The surface this binder covered had a hydrophobic center, formed by leucines on neighboring strands, with a strongly acidic loop on one side and the two ends of the target chain on the other. The target was a DUF1963 domain-containing protein from Novosphingobium chloroacetimidivorans, possibly just one domain of it.

Target sequence: MAIDWQKLPERGSALPFNGDQVLLAVPNRLASGRTDPDFPYELHLARWDDDEGMWATNETDDETDGILWLAAAAPTFWAEIDLPY

The starting design was a helical minibinder of 71 residues: SLTRREIRVLANRALAVLIMRGQDALQRGGSVEDVQEIEREYLSGLPDDVRERYLTDYTPDFMIVIRSLAQ

Here is the predicted structure of the unmutated complex.
């Protein structure tokens, strides 16, 4: 099986903005603004939070020790994650 | 020494590397156990701080993705 990467749609779409956990690809930008050619994407498991208007990851933010949040437009691709149950 | 941010970035990078290697192994007929061995071998080469952060924050996420791909 392969990860089925899809382009992030405009907000208002049911997927991936329905709150289900998904895999996100976030461009890894160098200071120049270019994507790092060796490591072009960070990958995050996250879910859309309507109240915050952001993606909640399972990761810890180094500055706040709370949830690491991703901005709405930070990912460029997403993929469904199907759990076995 | 690495800052907390650099440690998180490198641990997240390990997650991305391991997801792609795990997918490749599963596509070649490998088992979830084979993928977990790939994870262990990769982690053994990381700085201690980076490996500890990966194990704390990213091992559960890795297994969620791998189990999804294996079904």
């Amino acid at each position: 099986m392969a990860i089925d990467w899809q382009k992030l749609p405009e907000r208002g779409s049911a997927l991936p903005f329905n709150g289900d956990q998904v895999l996100l690809a976030v461009p890894n930008r160098l200071a120049s603004g270019r994507t790092d050619p060796d490591f072009p994407y960070e990958l995050h498991l996250a879910r859309w939070d309507d109240d915050e208007g952001m993606w909640a990851t399972n990761e810890t933010d180094d500055e706040t020790d709370g949830i690491l949040w991703l901005a709405a437009a930070a990912p460029t691709f997403w993929a469904e994650i199907d759990l076995p149950y | 020494s690495l800052t907390r941010r650099e440690i998180r970035v490198l641990a997240n990078r390990a997650l991305a590397v391991l997801i792609m290697r795990g997918q490749d192994a599963l596509q070649r007929g490998g088992s979830v156990e084979d993928v977990q061995e790939i994870e262990r071998e990769y982690l053994s080469g990381l700085p201690d701080d980076v490996r500890e952060r990966y194990l704390t924050d990213y091992t559960p996420d890795f297994m969620i993705v791998i189990r999804s791909l294996a079904q």

All structures and outcomes here came from a structural model, so they are likely but unverified predictions.

Two binder helices formed the interface. On helix 1, Arg4 and Arg8 met the acidic loop around the target's Asp62, while Ala16 and Ile19 lay against its Leu43. On helix 3, Asp61, Ile64 and Val65 covered the target's Leu45. A script chose the mutations, applying each set to the best design so far, against which the result was judged.

The first trial put lysine in place of Arg13, valine in place of Ile19 and glutamate in place of Leu69. The set was predicted to be neutral and was not kept. Each new side chain retained its target partners: Phe39 for Lys13, Leu43 for Val19, and Ala2 and Ile3 for Glu69. That continuity probably explains the result.

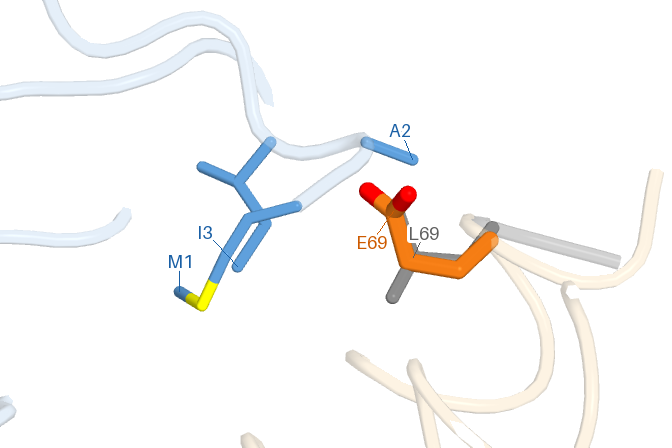
Glutamate (orange) in place of the binder's Leu69 (gray), with target Met1, Ala2 and Ile3 in blue. Throughout, dashed lines are the polar contacts of just the one model drawn; a bond that most other predictions lack is treated as absent in the text.

Next came lysine in place of each of Arg4, Arg8 and Arg13, and predicted binding stayed about the same. Position 4 lost its salt bridge to the target's Asp65, while position 8 switched from target Asp62 to Glu59. The loop seemed to offer a positive side chain more than one partner. The starting design stayed.

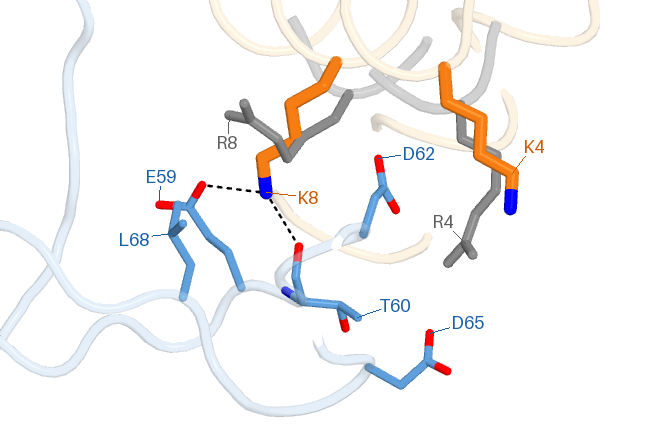
Lysines in place of Arg4 and Arg8, near target Glu59, Asp62 and Asp65.

With arginine in place of Asn12, asparagine in place of Asp61 and alanine in place of Ser68, the binder was predicted to bind far more weakly. Arg12 gained salt bridges to the target's Glu42 and Glu59, but the old hydrogen bonds to target Asn58 and the backbones of Leu43 and Asp82 disappeared. New charge pairs apparently could not make up for them.

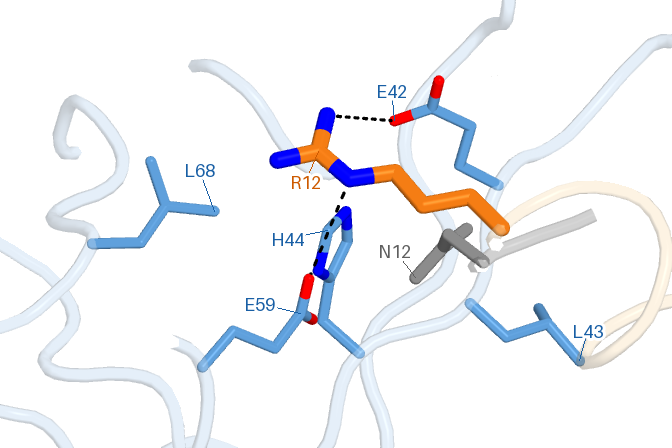
Arginine in place of Asn12, among target Glu42, Leu43, His44 and Glu59.

Phenylalanine in place of both Asp57 and Gln71, with isoleucine in place of Val65, was predicted to be deleterious. Phe57 settled against the target's Glu59 and Thr60, and Phe71 against its Pro84. However, position 71 gave up its hydrogen bond to the target's Asp82 backbone, and position 65 lost touch with target Leu23.

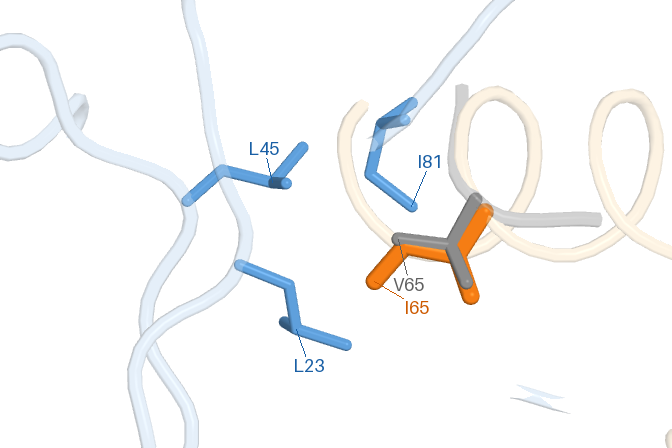
Isoleucine in place of Val65, beside target Leu23, Leu45 and Ile81.

The fifth trial used tyrosine in place of Arg4 and phenylalanine in place of both Ile19 and Val65. Predicted binding was much weaker, and the model could not place the binder reliably. Ile19 and Val65 had rested on the target's central leucines, where rings may have been too bulky, though removing Arg4's charge could also have mattered.

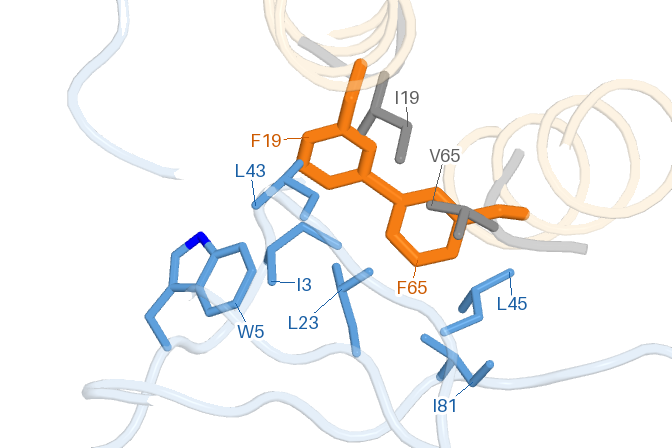
Phenylalanines in place of Ile19 and Val65, with target Leu23, Leu43 and Leu45.

Asparagine in place of Arg8, phenylalanine in place of Gln23 and isoleucine in place of Ser68 were together predicted to be strongly deleterious. No dependable complex emerged. The original side chains had made a salt bridge to the target's Asp62 and hydrogen bonds to its Ile3 and Asp82 backbones, which their respective replacements were chemically unable to reproduce.

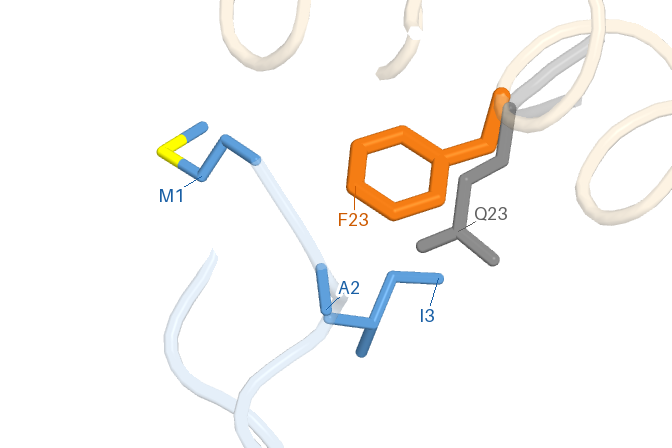
Phenylalanine in place of Gln23, by target Met1, Ala2 and Ile3.

Glutamine then went in place of both Arg13 and Ile19, with glutamate in place of Asp61. This design was predicted to bind much more weakly, and its position on the target was uncertain. Plausibly, polar Gln19 suited the target's Leu43 poorly, or the longer acid was repelled by its Glu59.

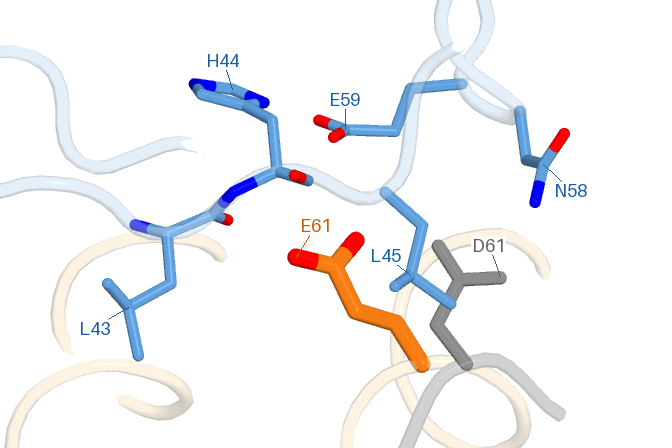
Glutamate in place of the binder's Asp61, near target Leu45, Asn58 and Glu59.

For tryptophan in place of both Ala16 and Ile19, plus leucine in place of Gln71, the prediction was far weaker binding. Both rings lay on the target's Leu43, and Trp19 reached its Leu23 as well, but Leu71 lost the hydrogen bond to the target's Asp82 backbone. More hydrophobic bulk did not ensure a better fit.

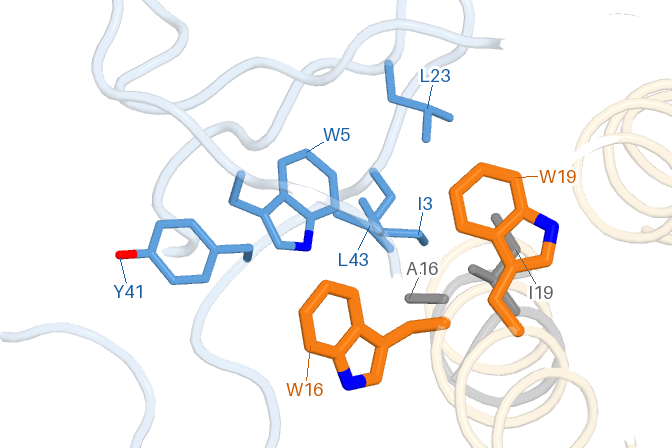
Tryptophans in place of Ala16 and Ile19, with target Leu23, Tyr41 and Leu43.

The ninth trial combined leucine in place of Arg5, glycine in place of Arg13 and methionine in place of Gln71, and was predicted to be highly deleterious. Position 5 remained marginal, while Gly13 abandoned the target's Phe39 and may have loosened the helix. Met71 traded a backbone hydrogen bond for contact along the target's Asp82, Leu83 and Pro84.

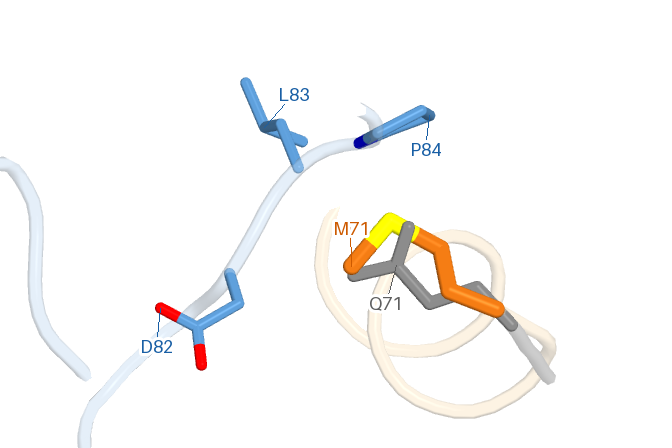
Methionine in place of Gln71, alongside target Asp82, Leu83 and Pro84.

A binder with tyrosine in place of both Arg8 and Asp61, and lysine in place of Arg53, was predicted to bind far more weakly. Both arginines had paired with the target's Asp62, and the aspartate had hydrogen-bonded to its Asn58. The modelled complex was too uncertain to show what the replacements did.

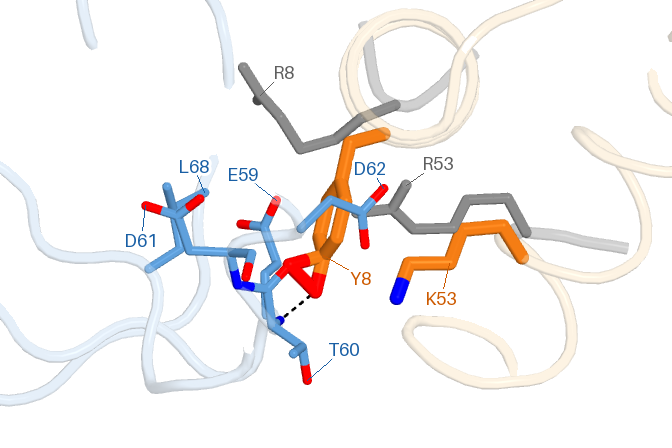
Tyrosine in place of Arg8 and lysine in place of Arg53, near target Glu59, Thr60 and Asp62.

Tryptophan in place of Ile19, glutamine in place of Tyr58 and threonine in place of Leu69 brought a large predicted loss of binding. These positions had touched the target's Leu43, Glu59 and N-terminus, respectively. With no trustworthy arrangement to inspect, the cause stayed unresolved, and the starting design remained the best design so far.

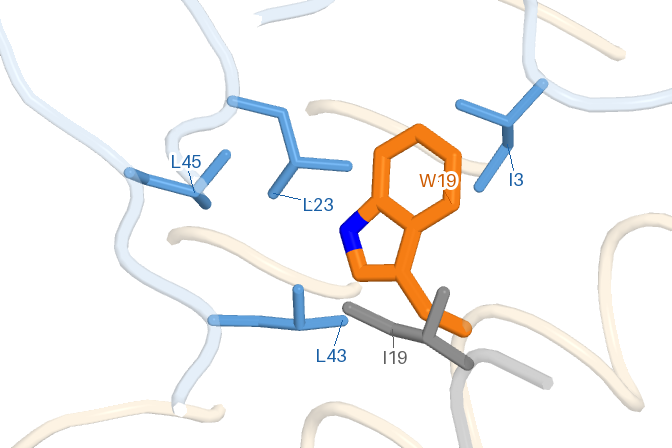
Tryptophan in place of Ile19, with target Ile3, Leu23, Leu43 and Leu45.

The twelfth trial put phenylalanine in place of Leu15, arginine in place of Pro60 and serine in place of Asp61. It was predicted to bind more tightly, and all three mutations were carried forward. Leu15 had only grazed the target's Leu43, whereas Phe15 rested against it. Ser61 kept the contact with target Leu45 and the hydrogen bond to target Asn58 while removing a negative charge beside target Glu59, probably easing repulsion. Position 60 made no lasting contact before or after, and no single mutation could be credited.

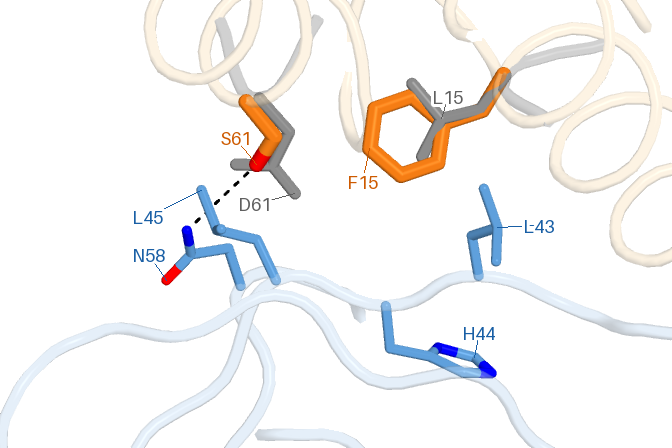
Serine in place of Asp61 and phenylalanine in place of Leu15, by target Leu43, Leu45 and Asn58.

On this new background, valine in place of Ile64, glutamate in place of Val65 and isoleucine in place of Leu69 were predicted to be strongly deleterious. Val64 still met the target's Leu45, and Ile69 its Ile3. The likeliest problem was Glu65, which lost target Ile81 and set a charge against the hydrophobic target Leu23.

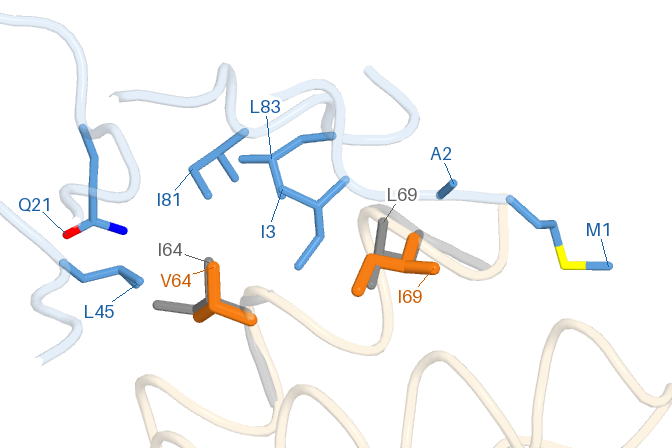
Isoleucine in place of Leu69 and valine in place of Ile64, with target Met1, Ile3 and Leu45.

Next were tyrosine in place of Phe15, valine in place of Leu26 and arginine in place of Tyr58. Predicted binding fell sharply, for reasons the contacts left unclear. Tyr15 stayed on the target's Leu43, position 26 remained off the interface, and Arg58 even formed a salt bridge with target Glu59, although Ser61 lost its hydrogen bond to target Asn58.

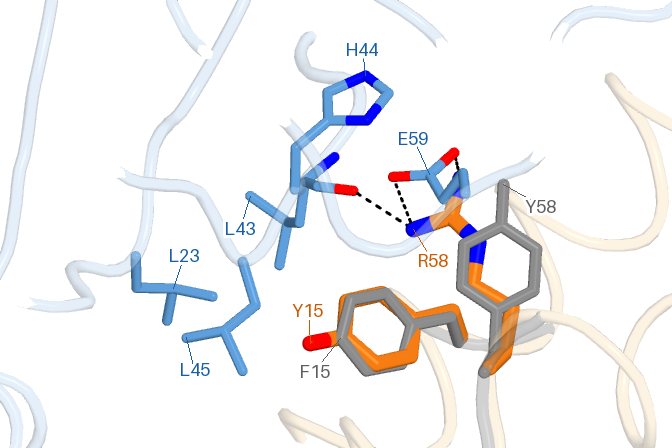
Tyrosine in place of Phe15 and arginine in place of Tyr58, near target Leu23, Leu43 and Glu59.

Lysine in place of Arg5, histidine in place of Arg8 and methionine in place of Arg13 were predicted to be neutral and were left behind. Lys5 lost an already faint contact, and His8 exchanged a salt bridge with the target's Glu42 for a hydrogen bond to its Glu59. Met13 still leaned on target Phe39, suggesting that this contact needed no charge.

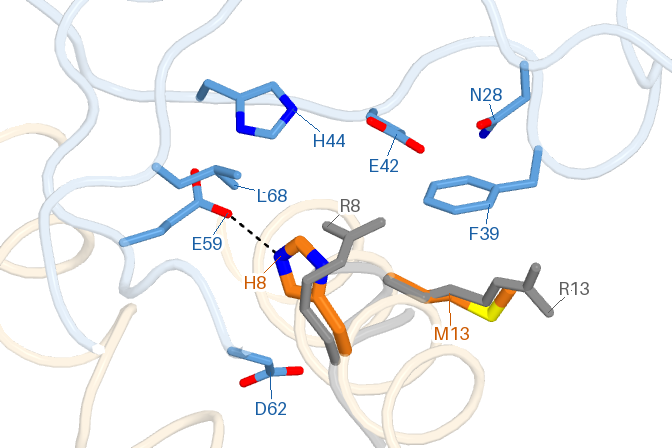
Histidine in place of Arg8 and methionine in place of Arg13, with target Phe39, Glu42 and Glu59.

Threonine in place of Ala16, alanine in place of Gln27 and asparagine in place of Tyr58 followed. The set was predicted to be beneficial and was kept. Like alanine, Thr16 touched the target's Leu43, but it also hydrogen-bonded to that residue's backbone and reached target Phe39. Ala27 lost a faint contact with the target's N-terminus, the binder's new Asn58 only brushed target Glu59, and Arg53 let go of the acidic loop. Thr16 offered a plausible explanation for the gain, but was never tested alone.

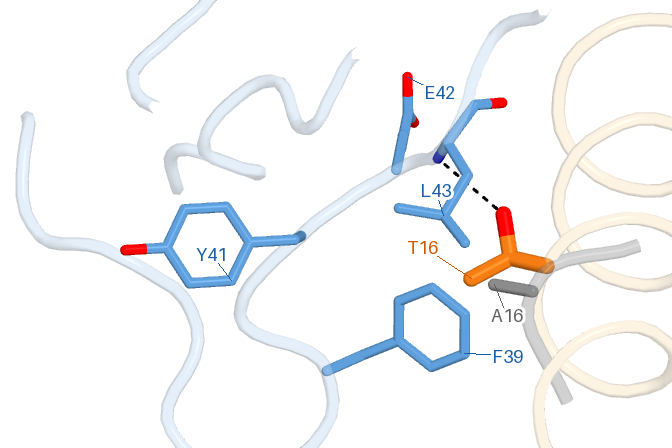
Threonine in place of Ala16, beside target Phe39, Tyr41, Glu42 and Leu43.

With tyrosine in place of Thr16, isoleucine in place of Ser61 and leucine in place of Gln71, that design was predicted to bind more weakly. Tyr16 spread over the target's Phe39, Pro40, Tyr41 and Leu43, yet each mutation removed a hydrogen bond, to the target's Leu43 backbone, Asn58 and Asp82 backbone respectively. Broader contact seemed a poor substitute.

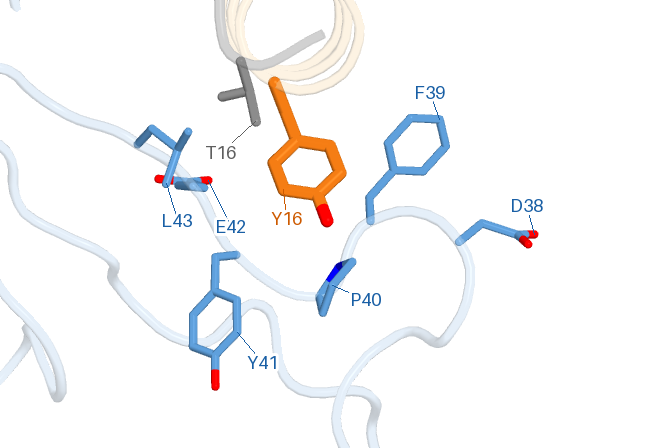
Tyrosine in place of Thr16, with target Phe39, Pro40, Tyr41 and Leu43.

Arginine in place of Asn12, alanine in place of Ser68 and serine in place of Leu69 were predicted to be deleterious. Arg12 again paired with the target's Glu42 and Glu59, and again the hydrogen bonds from positions 12 and 68 to the target backbone vanished. Ser69 also withdrew from target Ala2 and Ile3.

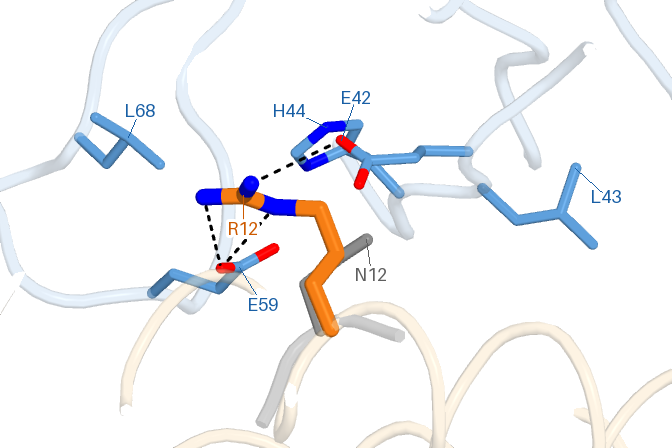
Arginine in place of Asn12, near target Glu42, His44 and Glu59.

The best design overall came from the sixteenth trial and was predicted to bind far more tightly than the start, with a confidently modelled interface. It carried Phe15, Thr16, Ala27, Asn58, Arg60 and Ser61.

Final sequence: SLTRREIRVLANRAFTVLIMRGQDALARGGSVEDVQEIEREYLSGLPDDVRERYLTDNTRSFMIVIRSLAQ

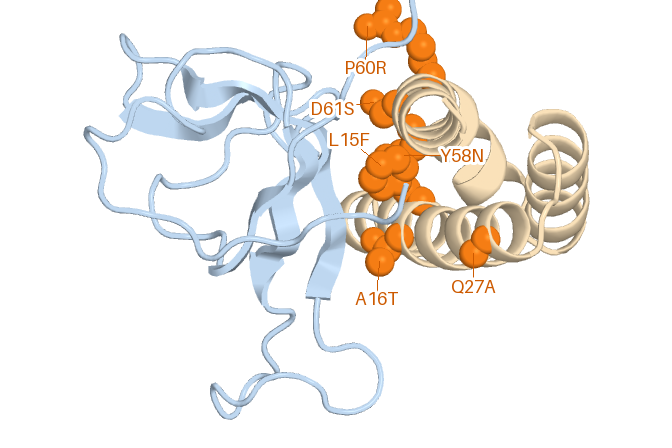
The final complex, with the target pale blue, the binder pale orange and side chains that differ from the start as orange spheres.

Because mutations always came in threes, the preferences at individual positions remain inferences. The predictions favored a hydrophobic cover for the target's Leu23, Leu43 and Leu45, made of phenylalanine at binder position 15 and modest aliphatic side chains at 19, 64 and 65. Around it, they favored polar side chains that hydrogen-bond to the target backbone: the binder's Asn12 and Thr16 to Leu43, its Gln23 to Ile3, and its Ser68 and Gln71 to Asp82. At binder position 61, small, uncharged serine appeared to suit the site beside the target's Asn58 and Glu59.

The edges allowed some choice. Facing the acidic loop, binder positions 4 and 8 accepted arginine or lysine, and 8 also histidine. Position 13 reached the target's Phe39 with arginine, lysine or methionine. The predictions disfavored sets that put large rings at 16 or 19, placed a charge at 65, or gave up hydrogen bonds to the target backbone at 12, 68 or 71, even in return for new salt bridges or more hydrophobic contact.